Designing an antibody Fv against a Streptomyces DUF6233 domain-containing protein

Target sequence: MARRPAPRMPDWKLEVHRTGYGPRPFRVHVGHCPDAHGEELTRQEALRLLADGIEACPFCGPDRELRIDGAA

Starting Fv: VH: QVQLQESGPGLVKPSETLSLTCSISGVSISDYKHSWIRQSPGKGLEWIGYIRSNGIIDYNPSLKSRLTISVDTSKNQFSLKITSVTAADTAVYYCASRKRNGGLGFAYWGQGTPVTVSS VL: EIVLTQSPATLSVSPGGRASLSCRASQSVGLLFSWYQQKPGQAPRLVIYGGSFRNTDISPRFSGSRSGTDFNLTISRMQSGDFAVYFCQQDLLDPWTFGQGTKLEIK

The two are predicted to dock like this:
Amino acid sequence: MARRPAPRMPDWKLEVHRTGYGPRPFRVHVGHCPDAHGEELTRQEALRLLADGIEACPFCGPDRELRIDGAA
Amino acid sequence: QVQLQESGPGLVKPSETLSLTCSISGVSISDYKHSWIRQSPGKGLEWIGYIRSNGIIDYNPSLKSRLTISVDTSKNQFSLKITSVTAADTAVYYCASRKRNGGLGFAYWGQGTPVTVSS
Amino acid sequence: EIVLTQSPATLSVSPGGRASLSCRASQSVGLLFSWYQQKPGQAPRLVIYGGSFRNTDISPRFSGSRSGTDFNLTISRMQSGDFAVYFCQQDLLDPWTFGQGTKLEIK
């Protein structure tokens, strides 16, 4: 399984939740995650968001996919 | 609630070391990520460095050889030292913080402390 | 280093009017982008983070948007407290950088 729909799917997405104060970032996902809805992210954006403490989705593991050792 | 306050000498002689402390009250320093930012008429706002939630420190590469940023969790403080200062280091110095979890952008700032490098 | 270019340098708007401030990044910064307001003698105040998310207690009259590397801050129904200098900022790549500011003044 070396090929996935990489050209038409972003590698990462940012899940955003709506709150009484407007939308807020919630989780980073791998782009094919069934729960991934929201803004497309580049690799650098995903790395920075995770480094700044945005939660990695525990089910799709974007931090493991990005090989972030010891990242918060 | 969260309050940040810069402190240190307002006048520093050329070639000496600029040393500033940011004191944090109302919260634990460990629950936030922190930065030093300075502002001058010539260069505007300039990022100096950043303390990540895991304690790793990122420095502005243009200043890195002269910078030391450190954290004292027991005093709820973090500090900035810039060695070998020149007139180009004259600025208002701010400390700023963002929440460790989910914080994007710096929502909390000190009032700023002016530092002049002059003979 | 990512350069943020703000325009215009000064913008004059009547009270009750609408302001649109522009910031262009020299390369993509995505969502790692914020807007700050600064009044004389005060520290910067976070208005927008993540490109378009309003900070706590920021009026819905403030709206941030992005198109590629171009970012806009829109302020509707301008009030006296909105006249200030506004800075854009990116925190995707080190060194983190700020724009040079847009002064929003009363017409």
């Amino acid at each position: 399984m070396a090929r996935r729909p990489a050209p038409r799917m972003p590698d990462w997405k940012l899940e955003v939740h709506r709150t009484g104060y407007g939308p807020r970032p919630f989780r980073v996902h791998v782009g094919h995650c069934p729960d991934a809805h929201g803004e497309e992210l580049t690799r650098q954006e995903a790395l920075r968001l995770l480094a700044d403490g945005i939660e990695a989705c525990p089910f799709c593991g974007p931090d493991r996919e990005l090989r972030i050792d010891g990242a918060a | 609630q969260v309050q940040l306050q810069e402190s240190g000498p307002g006048l520093v002689k050329p070639s000496e070391t600029l040393s500033l402390t940011c004191s944090i009250s109302g919260v634990s320093i460990s629950d936030y990520k922190h930065s030093w930012i300075r502002q001058s008429p010539g260069k505007g706002l300039e990022w100096i460095g950043y303390i990540r939630s895991n304690g790793i420190i990122d420095y502005n590469p243009s200043l890195k050889s002269r910078l030391t940023i450190s954290v004292d969790t027991s005093k709820n403080q973090f500090s900035l030292k810039i060695t070998s200062v020149t007139a180009a280091d004259t600025a208002v110095y701010y400390c700023a913080s963002r929440k460790r979890n989910g914080g994007l952008g710096f929502a909390y700032w000190g009032q700023g402390t002016p530092v002049t490098v002059s003979s | 280093e990512i350069v943020l270019t703000q325009s215009p340098a000064t913008l004059s708007v009547s009270p009750g009017g609408r302001a649109s401030l522009s910031c262009r990044a020299s390369q993509s910064v995505g969502l790692l982008f914020s807007w700050y307001q600064q009044k004389p003698g005060q520290a910067p105040r976070l208005v927008i983070y993540g490109g378009s998310f309003r900070n706590t207690d920021i009026s819905p009259r403030f709206s941030g948007s992005r198109s590629g590397t171009d970012f806009n801050l829109t302020i509707s129904r301008m009030q006296s407290g909105d006249f200030a200098v506004y800075f854009c900022q990116q925190d995707l790549l080190d060194p983190w950088t700020f724009g040079q500011g847009t002064k929003l003044e009363i017409k």

The target site centres on a helix bearing Gln44, Glu45, Arg48, Leu49, Ala51 and Asp52. Beside it lie strand residues Leu14, Val16, Pro23, Arg24 and Pro25, and loop residues including Tyr21, Glu39, Leu41 and Gly53.

Binder residues are always marked heavy or light, and unmarked residues belong to the target. Numbering is sequential along each chain, not an antibody scheme. The parent is the best design so far. All structures and binding effects here are computed, not measured.

1. Heavy Asp58 grazes Arg48, heavy Arg100 grazes Asp52 and Gly53, and light Asp94 forms a salt bridge with Arg48. Would heavy D58W + heavy R100K + light D94Y be expected to raise or lower binding?

Prediction: Neither; binding likely stays about the same, and the starting design remains the parent. Light Tyr94 lies against Arg48 and hydrogen-bonds to it, heavy Trp58 finds no steady partner, and heavy Lys100 stays peripheral. Elsewhere, heavy Gly102 gains a backbone hydrogen bond with Asp52 and light Phe53 packs more widely, but light Tyr49 and light Thr56 lose their bonds to Arg24. Gains and losses may cancel.

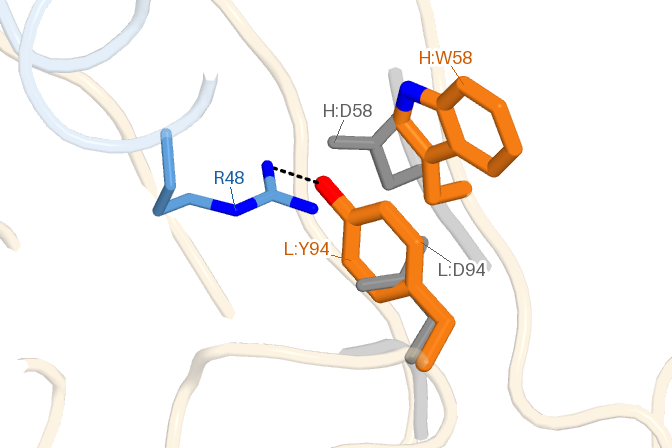
Light D94Y and heavy D58W near Arg48, with old side chains gray, new ones orange and target residues blue. These views use one predicted model apiece and draw its polar contacts as dashes; the text follows the consensus of the predictions, so the two can differ.

2. Heavy Leu104 rests on Leu49, light Phe53 covers Val16, Pro23 and Pro25, and light Leu93 brushes Gln44. What is the net effect of heavy L104F + light F53Y + light L93Y?

Prediction: A net gain in modelled binding, making this variant the parent. Heavy Phe104 reaches Leu14 and Pro25 as well as Leu49. Light Tyr53 keeps Pro23 and hydrogen-bonds to Glu39, and light Tyr93 settles against Gln44, although light Gly30 loses its backbone bond to Glu45. Added packing or the new hydrogen bond could be responsible, but no substitution is isolated.

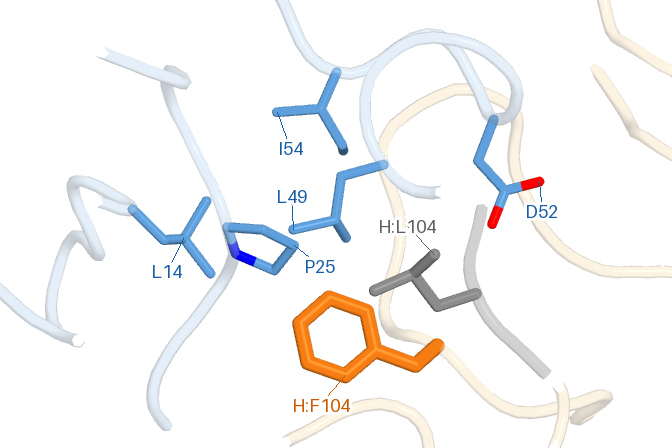
Heavy L104F among Leu14, Pro25, Leu49, Asp52 and Ile54.

3. Heavy Arg52 touches Ala51 and sits near the similarly charged Arg48, while heavy Ser53 skims Asp52 and Gly53. Would you keep or drop heavy R52F + heavy S53T?

Prediction: Drop it; predicted binding suffers. Heavy Phe52 still touches Ala51, and heavy Thr53 makes only glancing contacts. Removing an apparent repulsion might have helped, so the contacts do not explain the loss.

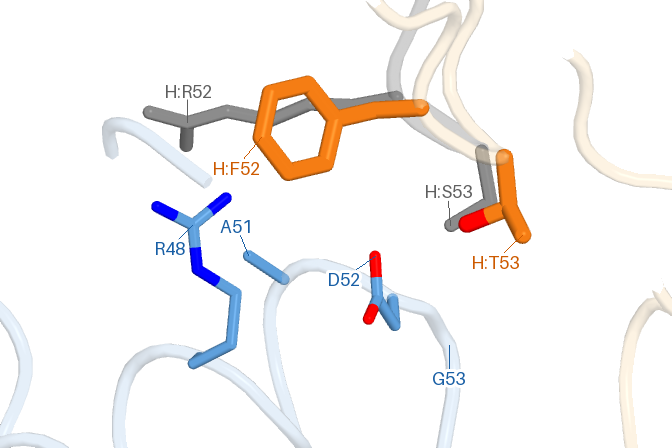
Heavy R52F and heavy S53T beside Arg48, Ala51, Asp52 and Gly53.

4. Light Leu31 leans on Glu39, and its backbone hydrogen-bonds to Glu45. Is light L31F a gain, a loss or neutral for binding?

Prediction: A computed loss, so the parent stands. Light Phe31 retains the backbone bond but trades Glu39 for Leu14, Leu41 and Leu49. That hydrophobic patch looks suitable for a ring, so the cause is unclear; perhaps the extra bulk fits poorly.

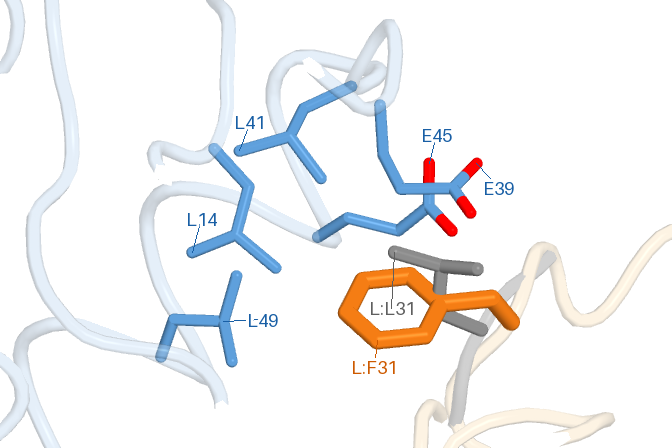
Light L31F with Leu14, Glu39, Leu41, Glu45 and Leu49.

5. Light Leu32 sits against Glu45 and Arg48. Light Tyr49 hydrogen-bonds to Arg24 and the Pro23 backbone, and light Tyr53 contacts Pro23 and Glu39. True or false: light L32I + light Y49K + light Y53L strengthens predicted binding?

Prediction: False; modelled binding gets far weaker, and the variant is discarded. It cannot be placed reliably on the target, so its contacts are unknown. Losing the tyrosine hydrogen bonds, putting a lysine near Arg24 and reshaping the helix contact could each contribute.

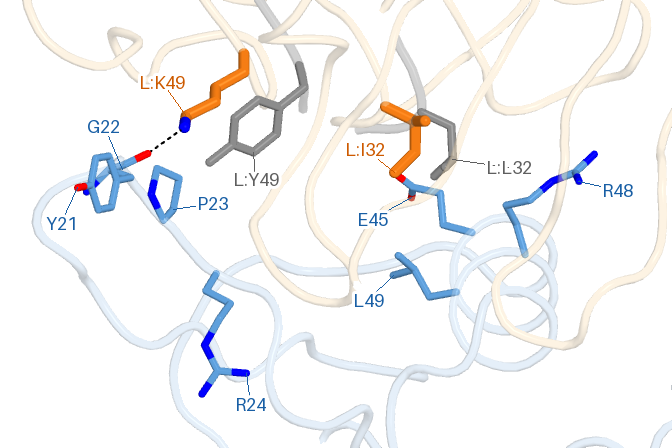
Light Y49K and light L32I with Pro23, Arg24, Glu45, Arg48 and Leu49.

6. Heavy Gly103 just reaches Pro25, and heavy Phe104 nestles among Leu14, Pro25 and Leu49. Would heavy G103I + heavy F104Y be expected to raise or lower binding?

Prediction: Lower it, most likely by a lot, so the parent is retained. No dependable bound arrangement emerges. The loop may need glycine's small size and backbone freedom, or the added hydroxyl may suit this nonpolar patch poorly.

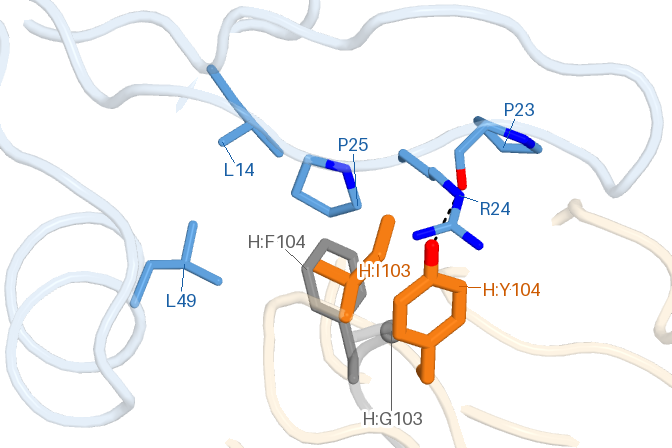
Heavy G103I and heavy F104Y near Leu14, Pro23, Arg24, Pro25 and Leu49.

7. Heavy Asn101 brushes Pro25, while light Leu92 lies across Gln44, Glu45 and Arg48. What is the net effect of heavy N101Y + light L92N?

Prediction: A large net loss in computed binding, and the variant is set aside without a trustworthy model of its complex. Polar asparagine may be a poor replacement for leucine against the carbon stems of the helix side chains, or the tyrosine may crowd the heavy loop.

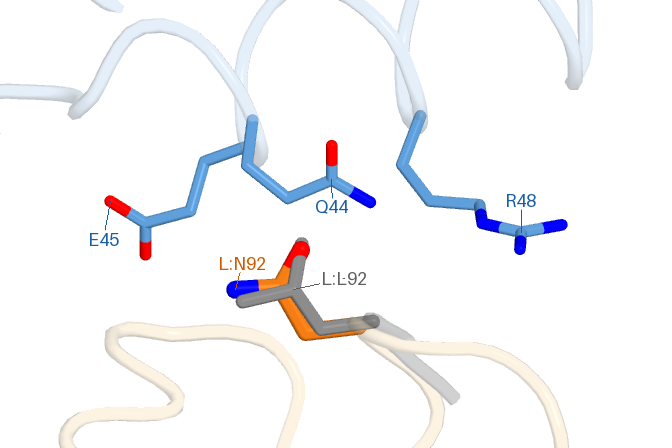
Light L92N beside Gln44, Glu45 and Arg48.

8. In the current parent, heavy Asp58 forms a salt bridge with Arg48. Would you keep or drop heavy D58N?

Prediction: Drop it; binding is expected to suffer. Heavy Asn58 has no lasting target contact, and heavy Tyr50 loses its hydrogen bond to Asp52, though light Thr56 gains contact with Tyr21. Asparagine is nearly the same shape as aspartate, which points to the charge. Variant 1 may have tolerated tryptophan here because its parent had no such bridge to lose, or because other substitutions compensated.

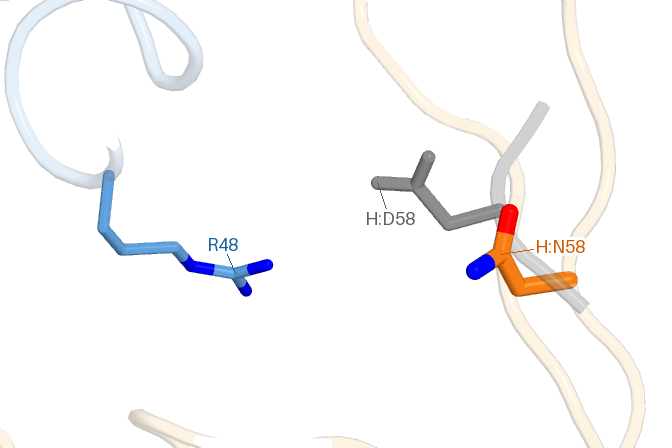
Heavy D58N near Arg48.

9. Heavy Ser53 skims Asp52 and Gly53, and light Tyr93 rests on Gln44. Is heavy S53A + light Y93R a gain, a loss or neutral?

Prediction: A loss in modelled binding, so neither substitution is kept. Heavy Ala53 makes the same faint contacts, light Arg93 stays on Gln44 and adds a hydrogen bond, and light Thr56 meets Tyr21. These contacts leave the decline unexplained. The missing serine hydroxyl or extra positive charge in the vicinity of Arg48 might matter.

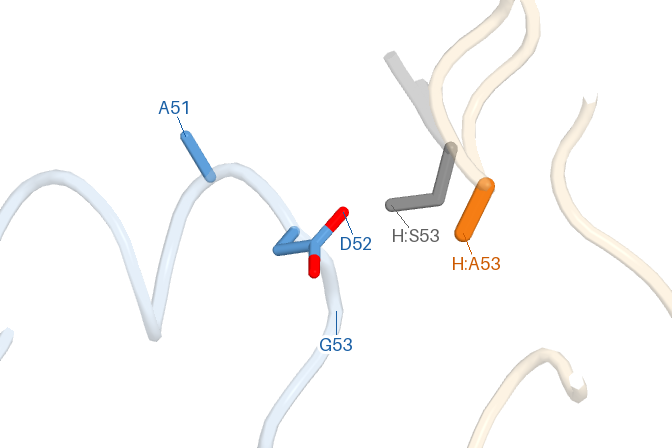
Heavy S53A with Ala51, Asp52 and Gly53.

10. Heavy Lys99, in CDR-H3, has no consistent partner on the target. True or false: heavy K99E strengthens predicted binding?

Prediction: True, computed binding improves, and this variant becomes the parent. Heavy Glu99 forms a salt bridge with Arg24. As the only substitution, it earns the credit, probably because it replaces a like charge with an opposite one within reach of the arginine.

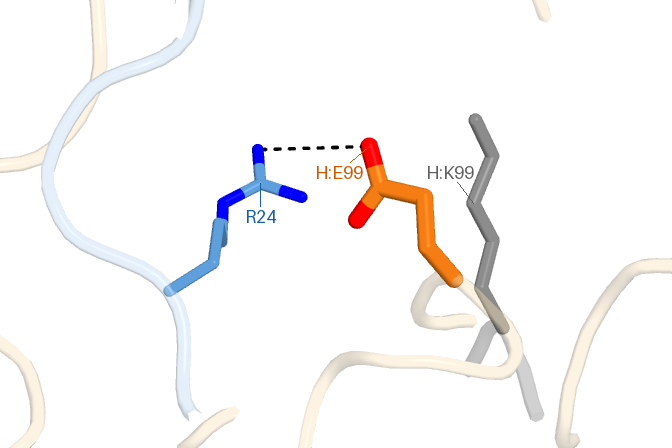
Heavy K99E near Arg24.

11. Heavy Phe104 now lies on Leu14 and Pro25, while light Gly51 makes no regular target contact. Would heavy F104L + light G51A be expected to raise or lower binding?

Prediction: Raise it, most likely, and both substitutions enter the parent. The restored heavy Leu104 packs only against Pro25, and light Ala51 still has no partner, so contacts do not account for the gain. Alanine may steady CDR-L2. Since both directions of the leucine and phenylalanine swap appear in improved variants, neither residue is shown to be superior.

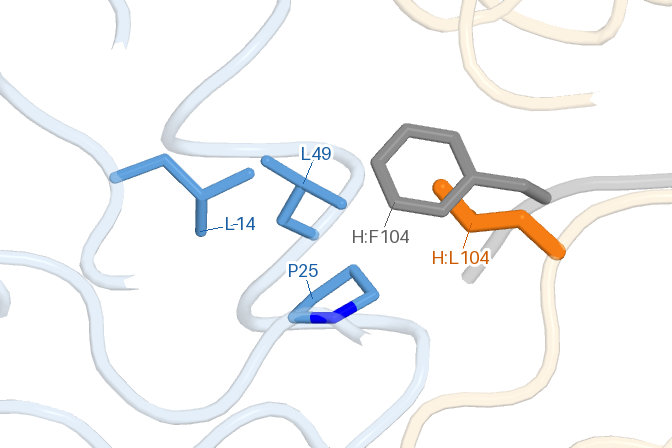
Heavy F104L among Leu14, Pro25 and Leu49.

12. Light Leu92 spans Gln44, Glu45 and Arg48. What is the net effect of light L92I?

Prediction: A net loss in expected binding, so leucine stays. Light Ile92 keeps Gln44 and Glu45 and adds a backbone hydrogen bond to Gln44, but no longer packs against Arg48. Branching closer to the backbone seems to cost useful reach along the helix.

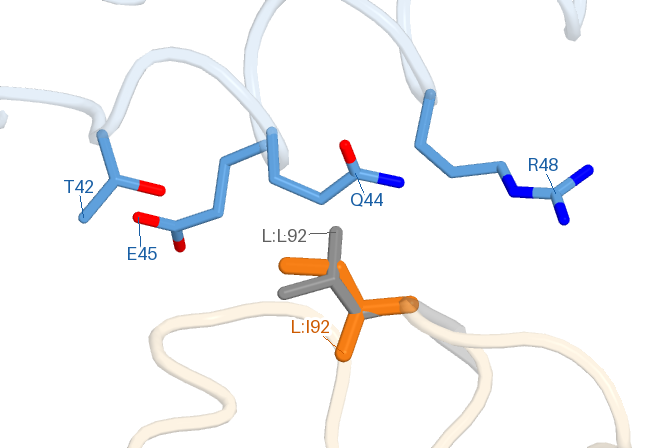
Light L92I beside Thr42, Gln44, Glu45 and Arg48.

13. Light Tyr53 rests against Pro23, and light Thr56 grazes Tyr21. Would you keep or drop light Y53D + light T56N?

Prediction: Drop it; modelled binding suffers. Light Asp53 still meets Pro23, and light Asn56 only brushes Gly20 and Tyr21. The contacts change little, but aspartate offers proline less surface than an aromatic ring and may be repelled by nearby Glu39. The effects of the two substitutions cannot be separated.

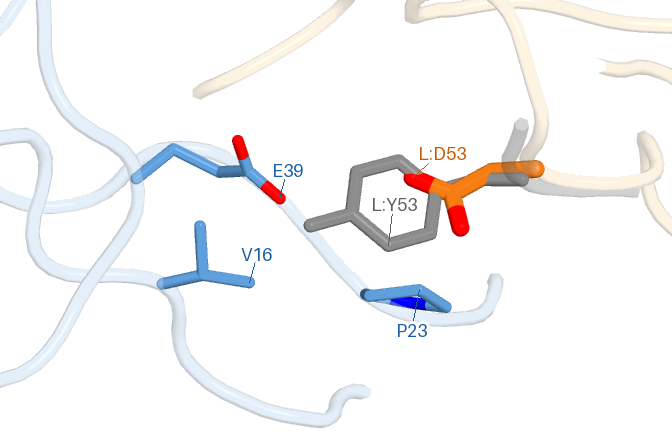
Light Y53D with Val16, Pro23 and Glu39.

14. Heavy Tyr50 packs against and hydrogen-bonds to Asp52, heavy Gly103 skims Arg24 and Asp52, and light Leu32 covers Glu45, Arg48 and Leu49. Is heavy Y50K + heavy G103R + light L32V a gain, a loss or neutral?

Prediction: A large computed loss, leaving the parent in place. The variant's position on the target is too uncertain to assign contacts. Lysine may not reproduce the tyrosine's fit on Asp52, arginine may crowd the loop or repel Arg24, and valine may fall short of the helix.

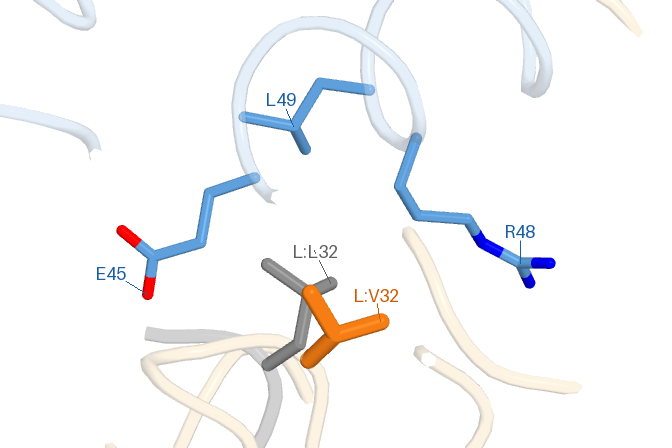
Light L32V beside Glu45, Arg48 and Leu49.

15. Heavy Asn101 brushes Arg24, heavy Leu104 touches Pro25, and light Leu32 sits on Glu45, Arg48 and Leu49. True or false: heavy N101D + heavy L104I + light L32R strengthens predicted binding?

Prediction: False; binding is computed to be far weaker, with no reliable placement, and the variant is rejected. An arginine facing Arg48 and nonpolar Leu49 is a plausible cause. Variants 5 and 14 also replace light Leu32 and fare as badly, though always alongside other substitutions.

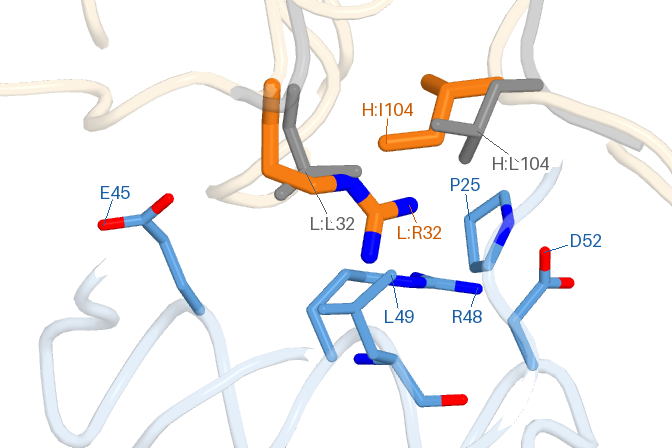
Light L32R and heavy L104I, laid onto the parent's pose, with Pro25, Glu45, Arg48, Leu49 and Asp52.

16. Light Tyr93 lies against Gln44. Would light Y93T be expected to raise or lower binding?

Prediction: Neither; binding would likely be about unchanged, and the parent stays. Light Thr93 scarcely reaches Gln44, suggesting that the ring's contact contributes little.

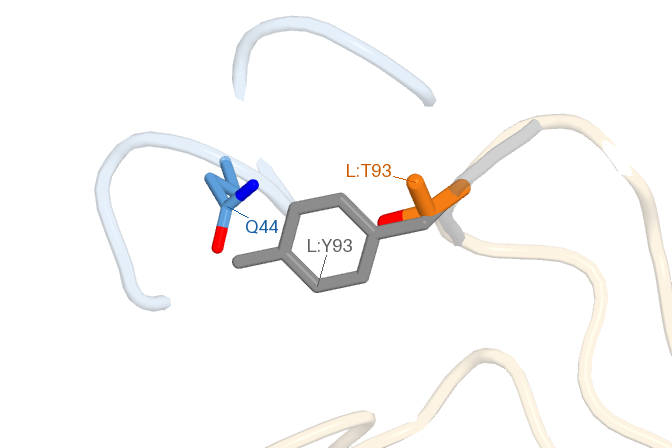
Light Y93T near Gln44.

The best design overall is variant 11, carrying heavy K99E + light G51A + light F53Y + light L93Y, with heavy Leu104 as at the start. It is predicted to bind far better than the starting Fv, and its interface is modelled with confidence.

Final sequence: VH: QVQLQESGPGLVKPSETLSLTCSISGVSISDYKHSWIRQSPGKGLEWIGYIRSNGIIDYNPSLKSRLTISVDTSKNQFSLKITSVTAADTAVYYCASRERNGGLGFAYWGQGTPVTVSS VL: EIVLTQSPATLSVSPGGRASLSCRASQSVGLLFSWYQQKPGQAPRLVIYGASYRNTDISPRFSGSRSGTDFNLTISRMQSGDFAVYFCQQDLYDPWTFGQGTKLEIK

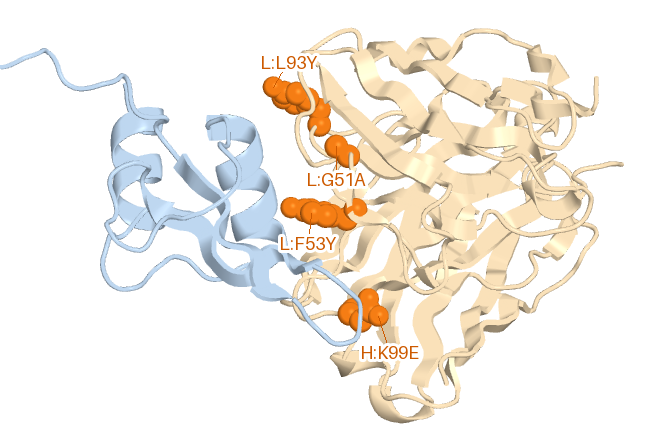
The final complex, with the target pale blue, the binder pale orange and side chains that differ from the start as orange spheres.

The predictions favor a binder that complements the target's charges. Acidic heavy Asp58 and light Asp94 meet Arg48, and heavy Glu99 meets Arg24; single substitutions support both heavy positions. Asp52 pairs with basic heavy Lys33 and heavy Arg98 and takes hydrogen bonds from heavy Tyr50 and, through its backbone, heavy Ser53.

They also favor leucines at light 31, light 32 and light 92 along the helix, with light Trp96 against Arg48. On the neighbouring strand, light Tyr49 and light Tyr53 cover Pro23, while leucine or phenylalanine at heavy 104 covers Pro25. Light 93 accepts tyrosine or threonine.

The predictions argue against neutralizing heavy Asp58, putting phenylalanine at light 31, or changing the branching of light Leu92. With less certainty, because the substitutions come in groups, they also disfavor replacing light Leu32, heavy Gly103 or the tyrosines facing Pro23 and Asp52.